Nanobody swaps against a Pyrobaculum HEPN domain protein

The target is a HEPN domain-containing protein from Pyrobaculum, possibly just one domain of it. Its site is mostly helical, with aromatic side chains and a methionine beside a run of acidic residues.

Target sequence: MTLFYDFLWEAVRRPRIIIEYANQIGINLPPPPEDFYMRLEYVAKAAKLILEIERDDSVFWRSRCIDAKRFYIEASQDLREMGIVLEDFNLC

The binder is a nanobody of 122 residues that starts as: QVQLQESGGGLVQAGGSLRLSCAAAGRTSSINVVGWFRQAPGKEREFVGTMFLSRGRTYYADSVKGRFIISRDNAKNTVYLQMNSLKPEDTAVYYCAAKVPGVGEPGEFDYWGQGTQVTVSS

Numbering runs sequentially along each chain, without an antibody scheme. Every structure and outcome here is a computed prediction, not a laboratory measurement. Each variant is built on the running best and compared with it.

The binder's Phe52, in CDR2, rests against target Tyr37, Asp78, Glu81 and Met82. Does F52L leave predicted binding unchanged?

No, predicted binding goes up, and this variant becomes the running best. Leu52 touches only target Asp78 and Glu81. Binder Val33 now reaches target Tyr37, while binder Arg55 leaves target Gln77. In these surroundings, a smaller side chain may let its neighbours settle more comfortably.

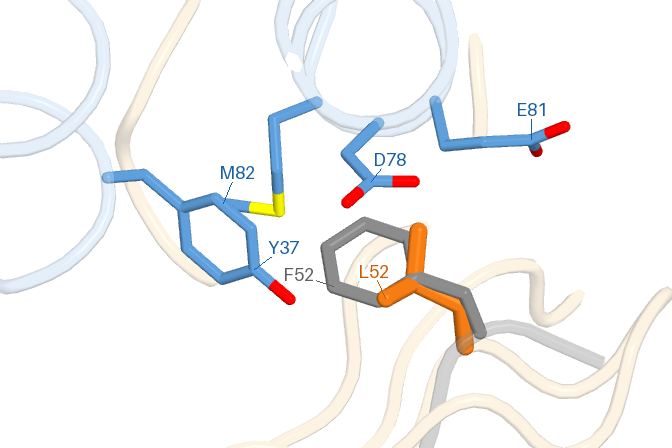
F52L is shown with the old side chain in gray, the new one in orange, and target Tyr37, Asp78, Glu81 and Met82 in blue. The close-ups each come from a single predicted structure, whose polar contacts are dashed; the discussion ignores those that don't recur across predictions.

The binder's Tyr59, in CDR2, lies against target Trp9, Phe36 and Asp78, hydrogen bonding to the last. Its Phe109, in CDR3, meets target Tyr37 and Met82. Does Y59N+F109W make the binder stick better?

No, predicted binding is far worse, and the running best stands. The binder cannot be placed reliably, so its new contacts are unknown. Removing one ring may strip away packing and enlarging the other may crowd the interface, but neither swap can be singled out.

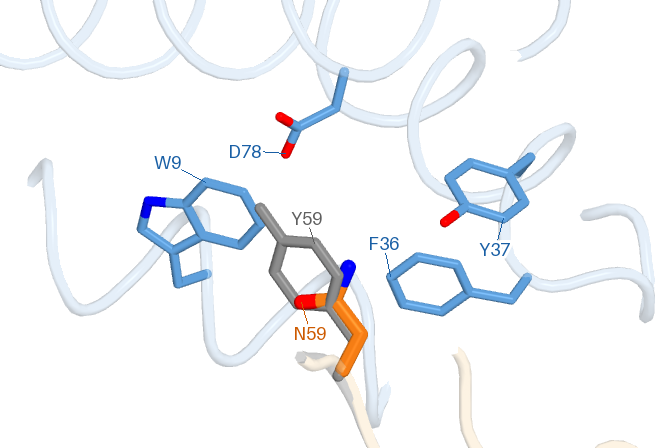
Y59N is laid onto the earlier design's pose beside target Trp9, Phe36, Tyr37 and Asp78.

In CDR1, binder Asn32 hydrogen bonds to the side chain and backbone of target Glu81. In CDR3, binder Glu108 only grazes target Met82. Is N32H+E108I expected to keep, gain or lose binding?

It is expected to gain binding, and both swaps carry forward. His32 gives up the backbone bond but keeps a hydrogen bond to target Glu81 and packs against it. Ile108 remains at the fringe. The ring's added packing is a plausible reason, though the swaps are not tested separately.

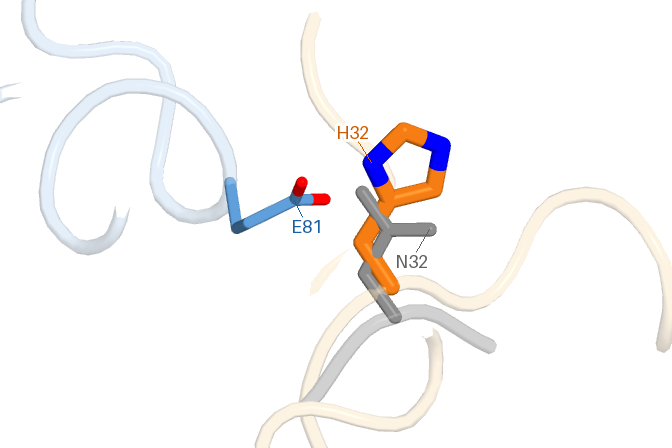
N32H is shown beside target Glu81.

The binder's Leu52 contacts target Asp78 and Glu81. Does L52F help, hurt or make no difference?

It is predicted to hurt badly, so leucine stays. The ring regains target Met82, and binder Phe47, Arg55 and Arg57 pick up target Tyr37, Gln77 and Trp9, respectively. However, target Tyr37 loses its packing with binder Val33 and a hydrogen bond with binder Thr50. The fit around that tyrosine may matter more than added contact elsewhere.

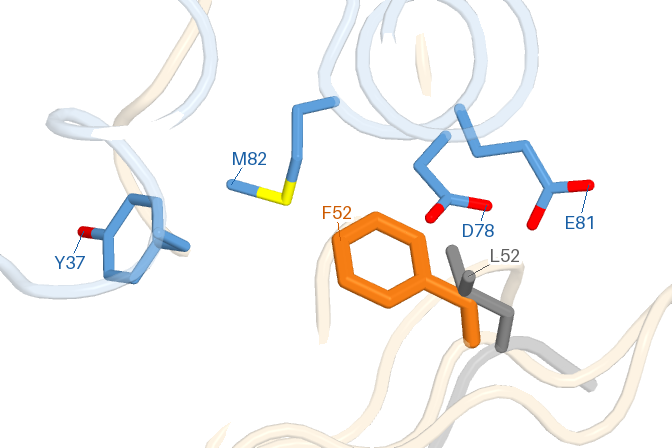
L52F is shown among target Tyr37, Asp78, Glu81 and Met82.

Binder Thr50, in CDR2, touches and hydrogen bonds to target Tyr37. In CDR3, Pro106 lies on target Gly83 and Ile84, and binder Phe109 on target Tyr37 and Met82. Could T50Q+P106A+F109L cost the binder some of its grip?

Yes, the modelled grip loosens sharply, and the variant is dropped. No dependable binding arrangement emerges. A longer side chain at binder position 50, a more flexible loop or a missing ring could each contribute.

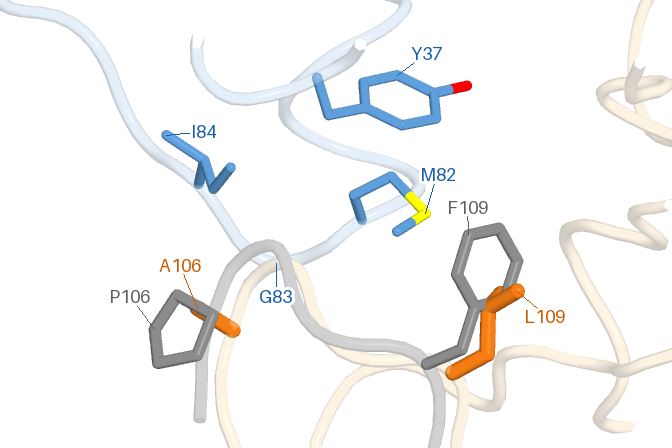
P106A+F109L is shown with target Tyr37, Met82, Gly83 and Ile84.

Binder Tyr59 still contacts target Trp9, Phe36 and Asp78, with a hydrogen bond to the aspartate. Does Y59F tend to improve or spoil binding?

It improves predicted binding and joins the running best. Phe59 keeps the same packing partners without the hydrogen bond. Binder Leu52 gains contact with target Tyr37, and binder Arg57 now packs against target Asp78. The ring seems to be the useful part, and the hydroxyl may not repay the cost of taking it out of water.

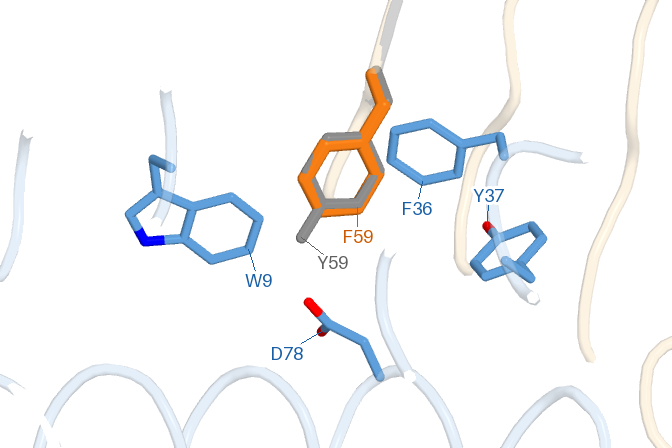
Y59F is shown with target Trp9, Phe36, Tyr37 and Asp78.

The binder's Phe109 sits against target Tyr37 and Met82. Does F109L alone leave predicted binding unchanged?

No, predicted binding goes down steeply, and the swap is not kept. The binder has no trustworthy position on the target. With the rest of this design as it is, leucine may leave too little bulk against that hydrophobic patch.

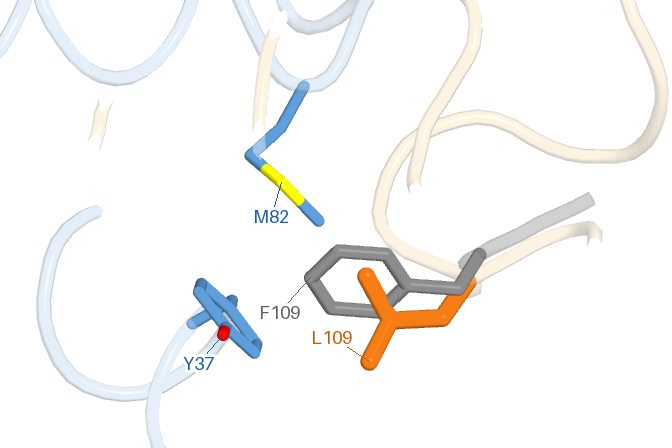
F109L is shown beside target Tyr37 and Met82.

With Phe59 in place, binder Leu52 touches target Tyr37, Asp78 and Glu81. Does L52F make this binder stick better?

No, it makes modelled binding much worse, and the running best is unchanged. Phe52 adds target Met82, while binder Arg57 reaches target Trp9 and binder Pro101 reaches target Glu81. Binder His32 loses its hydrogen bond, and binder Val33 and Arg57 stop packing against target Tyr37 and Asp78, respectively. The repeated loss at Val33 suggests that the ring crowds this region.

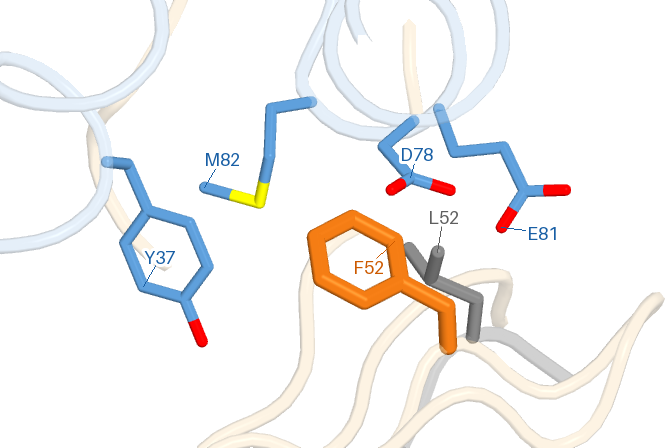
L52F is drawn with target Tyr37, Asp78, Glu81 and Met82.

The binder's Arg57, in CDR2, leans on target Asp78 and forms a salt bridge with it. Is R57K expected to keep, gain or lose binding?

It is expected to keep about the same binding, so arginine stays. Lys57 preserves the packing and the salt bridge. Binder Thr50 gains target Phe36, and binder Phe59 loses target Asp78. A long, positively charged side chain appears sufficient here.

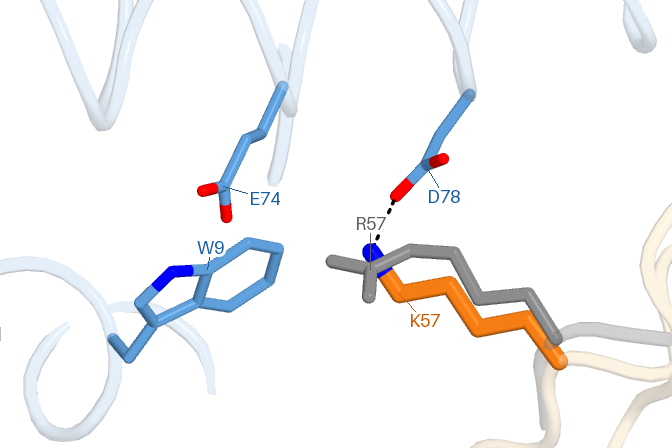
R57K is shown with target Trp9, Glu74 and Asp78.

Binder Leu52 meets target Tyr37, Asp78 and Glu81, while its CDR2 neighbour Ser54 just brushes that glutamate. Does L52F+S54I help, hurt or make no difference?

It hurts greatly in the prediction and is set aside. Ile54 lies against target Glu81, which also gains hydrogen bonds from the backbone of binder residues 53 to 55. Phe52 trades target Tyr37 for Met82. The tyrosine also loses binder Val33 and its bond to binder Thr50, and binder His32 loses its hydrogen bond. The new bonds apparently cannot offset that disruption.

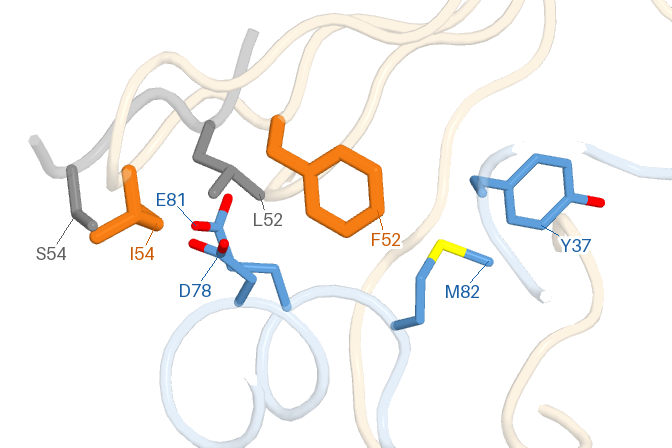
L52F+S54I is shown with target Tyr37, Asp78, Glu81 and Met82.

Binder Arg57 pairs with target Asp78, and binder Pro106 covers target Gly83 and Ile84. Next along CDR3, Gly107 hydrogen bonds to target Met82, backbone to backbone. Could R57N+P106R+G107L cost the binder some grip?

Yes, the predicted grip is far looser, and none of the swaps is kept. There is no reliable complex to inspect. Asparagine cannot make the salt bridge, and replacing proline and glycine may reshape CDR3, but their shares of the loss are unknown.

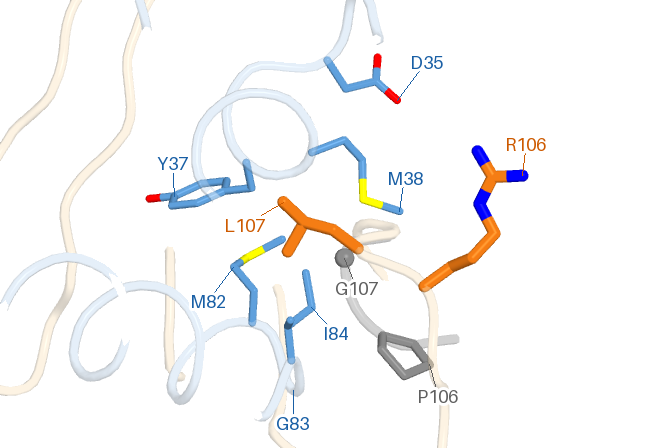
P106R+G107L is laid onto the earlier design's pose near target Asp35, Tyr37, Met38, Met82, Gly83 and Ile84.

Binder Arg57 has its salt bridge to target Asp78, and binder Phe109 its contact with target Tyr37 and Met82. Does R57G+F109M tend to improve or spoil binding?

It severely spoils computed binding, leaving the running best in place. Where the binder would sit is uncertain. Glycine removes the charge and methionine replaces a rigid ring with a flexible chain, so either or both could be responsible.

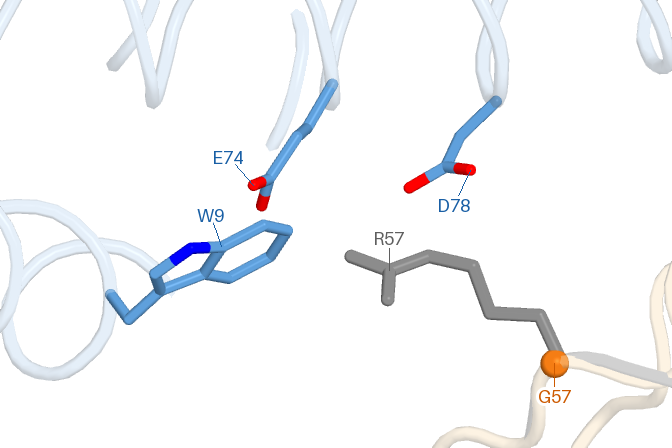
R57G is laid onto the earlier design's pose beside target Trp9, Glu74 and Asp78.

Binder Leu52 contacts target Tyr37, Asp78 and Glu81. Binder Ile108 skims target Met82, and binder Phe109 rests on target Tyr37 and Met82. Does L52F+I108E+F109L leave predicted binding unchanged?

No, predicted binding goes up, and all three swaps enter the running best. Phe52 keeps leucine's partners and adds target Phe36, which binder Thr50 also reaches. Leu109 holds target Tyr37 and Met82, and binder Glu108 stays marginal. The backbones of binder Leu53 and Ser54 bond to target Glu81 as binder His32 stops doing so, and binder Phe59 leaves target Asp78.

L52F and F109L each fare far worse alone, so their effects depend on context. Both positions touch target Tyr37, and the space may suit one phenylalanine and one leucine in either order. A contribution from I108E cannot be excluded.

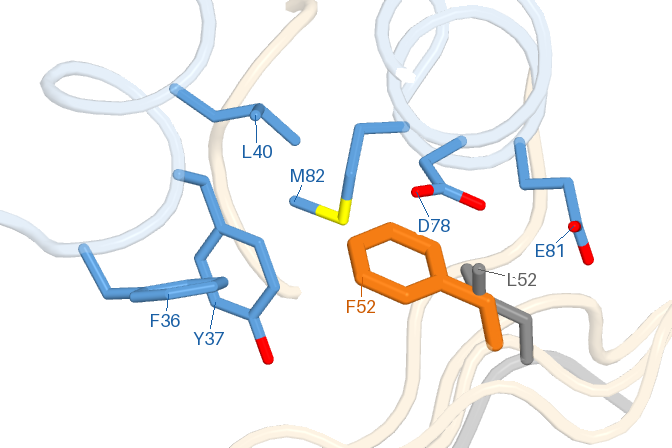
L52F is shown with target Phe36, Tyr37, Leu40, Asp78, Glu81 and Met82.

Binder Ser54 now touches target Glu81 and bonds to it through the binder's backbone. Does S54K make the binder stick better?

No, predicted binding stays roughly where it was, and serine is retained. Lys54 makes the same contacts, and binder Arg55 gains a salt bridge to target Asp78. A backbone bond needs no particular side chain, which may explain the tolerance.

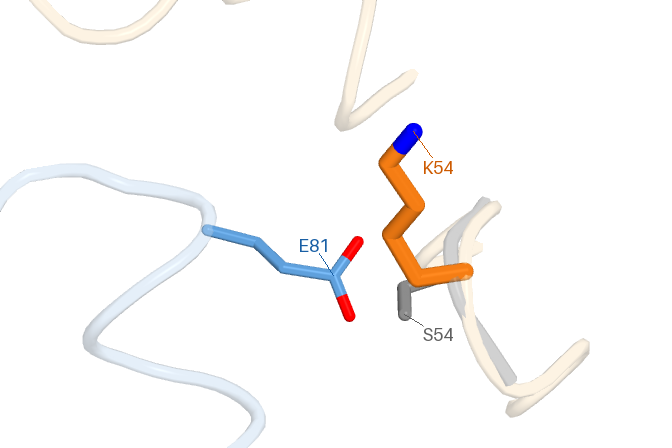
S54K is shown beside target Glu81.

The binder's Val33, in CDR1, nestles among target Tyr37, Glu81 and Met82. Is V33K expected to keep, gain or lose binding?

It is expected to lose a great deal, so valine stays. The variant finds no convincing seat on the target. Despite the nearby glutamate, a long charged side chain probably fits poorly in this partly hydrophobic space.

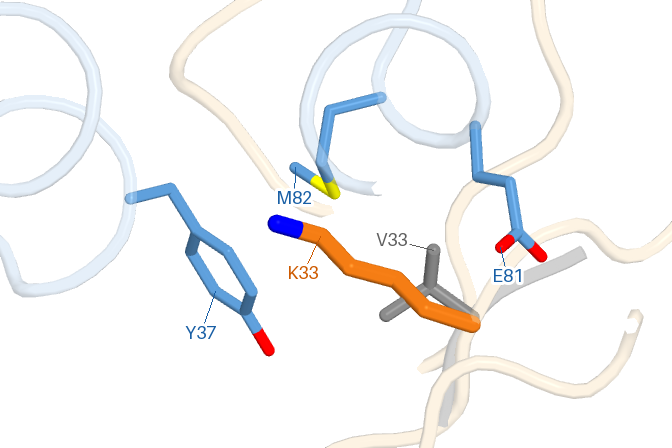
V33K is laid onto the earlier design's pose among target Tyr37, Glu81 and Met82.

Binder Thr50 touches target Phe36 and Tyr37 and hydrogen bonds to the latter. Does T50I help, hurt or make no difference?

It is predicted to hurt considerably and is discarded. Ile50 keeps only its packing with target Tyr37. Binder Val33 loses that tyrosine, and binder Phe52 shifts from target Phe36 and Tyr37 to Met82. The missing hydroxyl, the added bulk or both seem to unsettle the cluster.

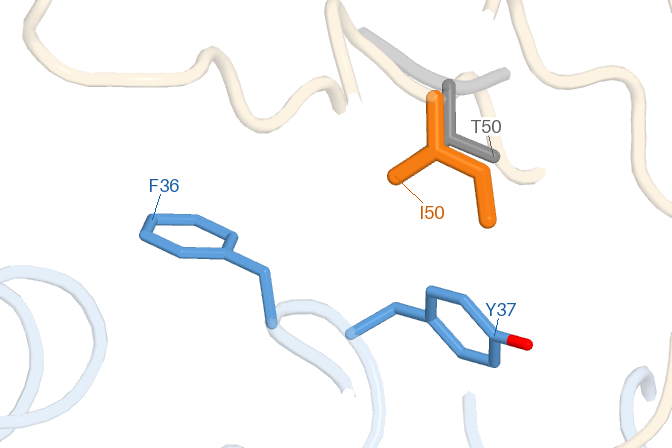
T50I is shown beside target Phe36 and Tyr37.

Binder Thr50 keeps its place against target Phe36 and Tyr37, while binder Arg57 touches target Trp9 and forms a salt bridge with target Asp78. Could T50F+R57H cost the binder some grip?

Yes, the modelled grip weakens greatly, and the running best stands. Phe50 touches target Tyr37 without a hydrogen bond. Binder His57 keeps target Trp9 but offers target Asp78 only a hydrogen bond, although binder Arg55 supplies a salt bridge. Binder Leu53 loses its bond to target Glu81, and binder Leu109 leaves target Met82. Trouble at position 50 would agree with T50I, but either swap may contribute.

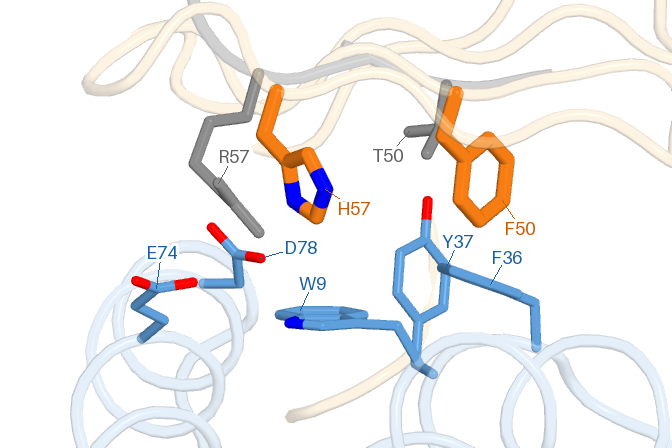
T50F+R57H is shown with target Trp9, Phe36, Tyr37, Glu74 and Asp78.

Binder Phe52 is surrounded by target Phe36, Tyr37, Asp78 and Glu81. Does F52W tend to improve or spoil binding?

It spoils predicted binding by a wide margin and is not adopted. No clear bound arrangement is found. Tryptophan is probably too large for a position already sensitive to bulk.

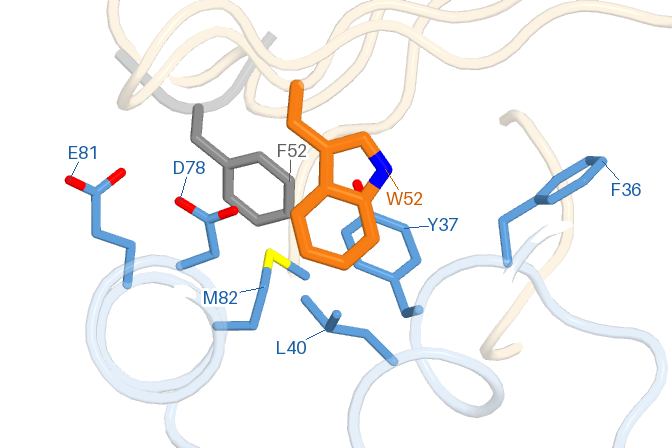
F52W is shown with target Phe36, Tyr37, Leu40, Asp78, Glu81 and Met82.

The best design overall is the one produced by L52F+I108E+F109L. Because positions 52 and 108 return to their original residues, it differs from the start only by N32H+Y59F+F109L. It is predicted to bind far better than the start, and its interface is modelled with confidence.

Final sequence: QVQLQESGGGLVQAGGSLRLSCAAAGRTSSIHVVGWFRQAPGKEREFVGTMFLSRGRTFYADSVKGRFIISRDNAKNTVYLQMNSLKPEDTAVYYCAAKVPGVGEPGELDYWGQGTQVTVSS

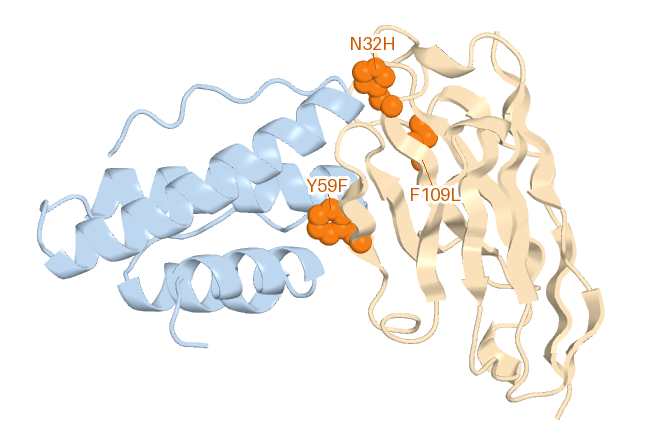
The whole final complex is shown with the target in pale blue, the binder in pale orange, and the side chains that differ from the start as orange spheres.

Against this target, the predictions favor closely fitted packing around its Phe36, Tyr37 and Met82. The binder supplies this with a small hydrophobic Val33, a compact, hydrogen-bonding Thr50, and one phenylalanine and one leucine across positions 52 and 109, which are best chosen together. At binder position 59, the preference is for a ring without a hydroxyl against target Trp9 and Phe36.

Around that core, the predictions favor arginine or lysine at binder position 57, facing target Asp78. The best design meets target Glu81 with binder His32 and the CDR2 backbone, where position 54 accepts serine or lysine. It also keeps binder Pro106 and Gly107 against target Gly83 and Met82, though neither is tested alone. The changes to avoid are lysine at binder position 33, bulkier residues at 50, tryptophan at 52, phenylalanine at both 52 and 109 or leucine at both, and, less certainly, loss of the positive charge at 57.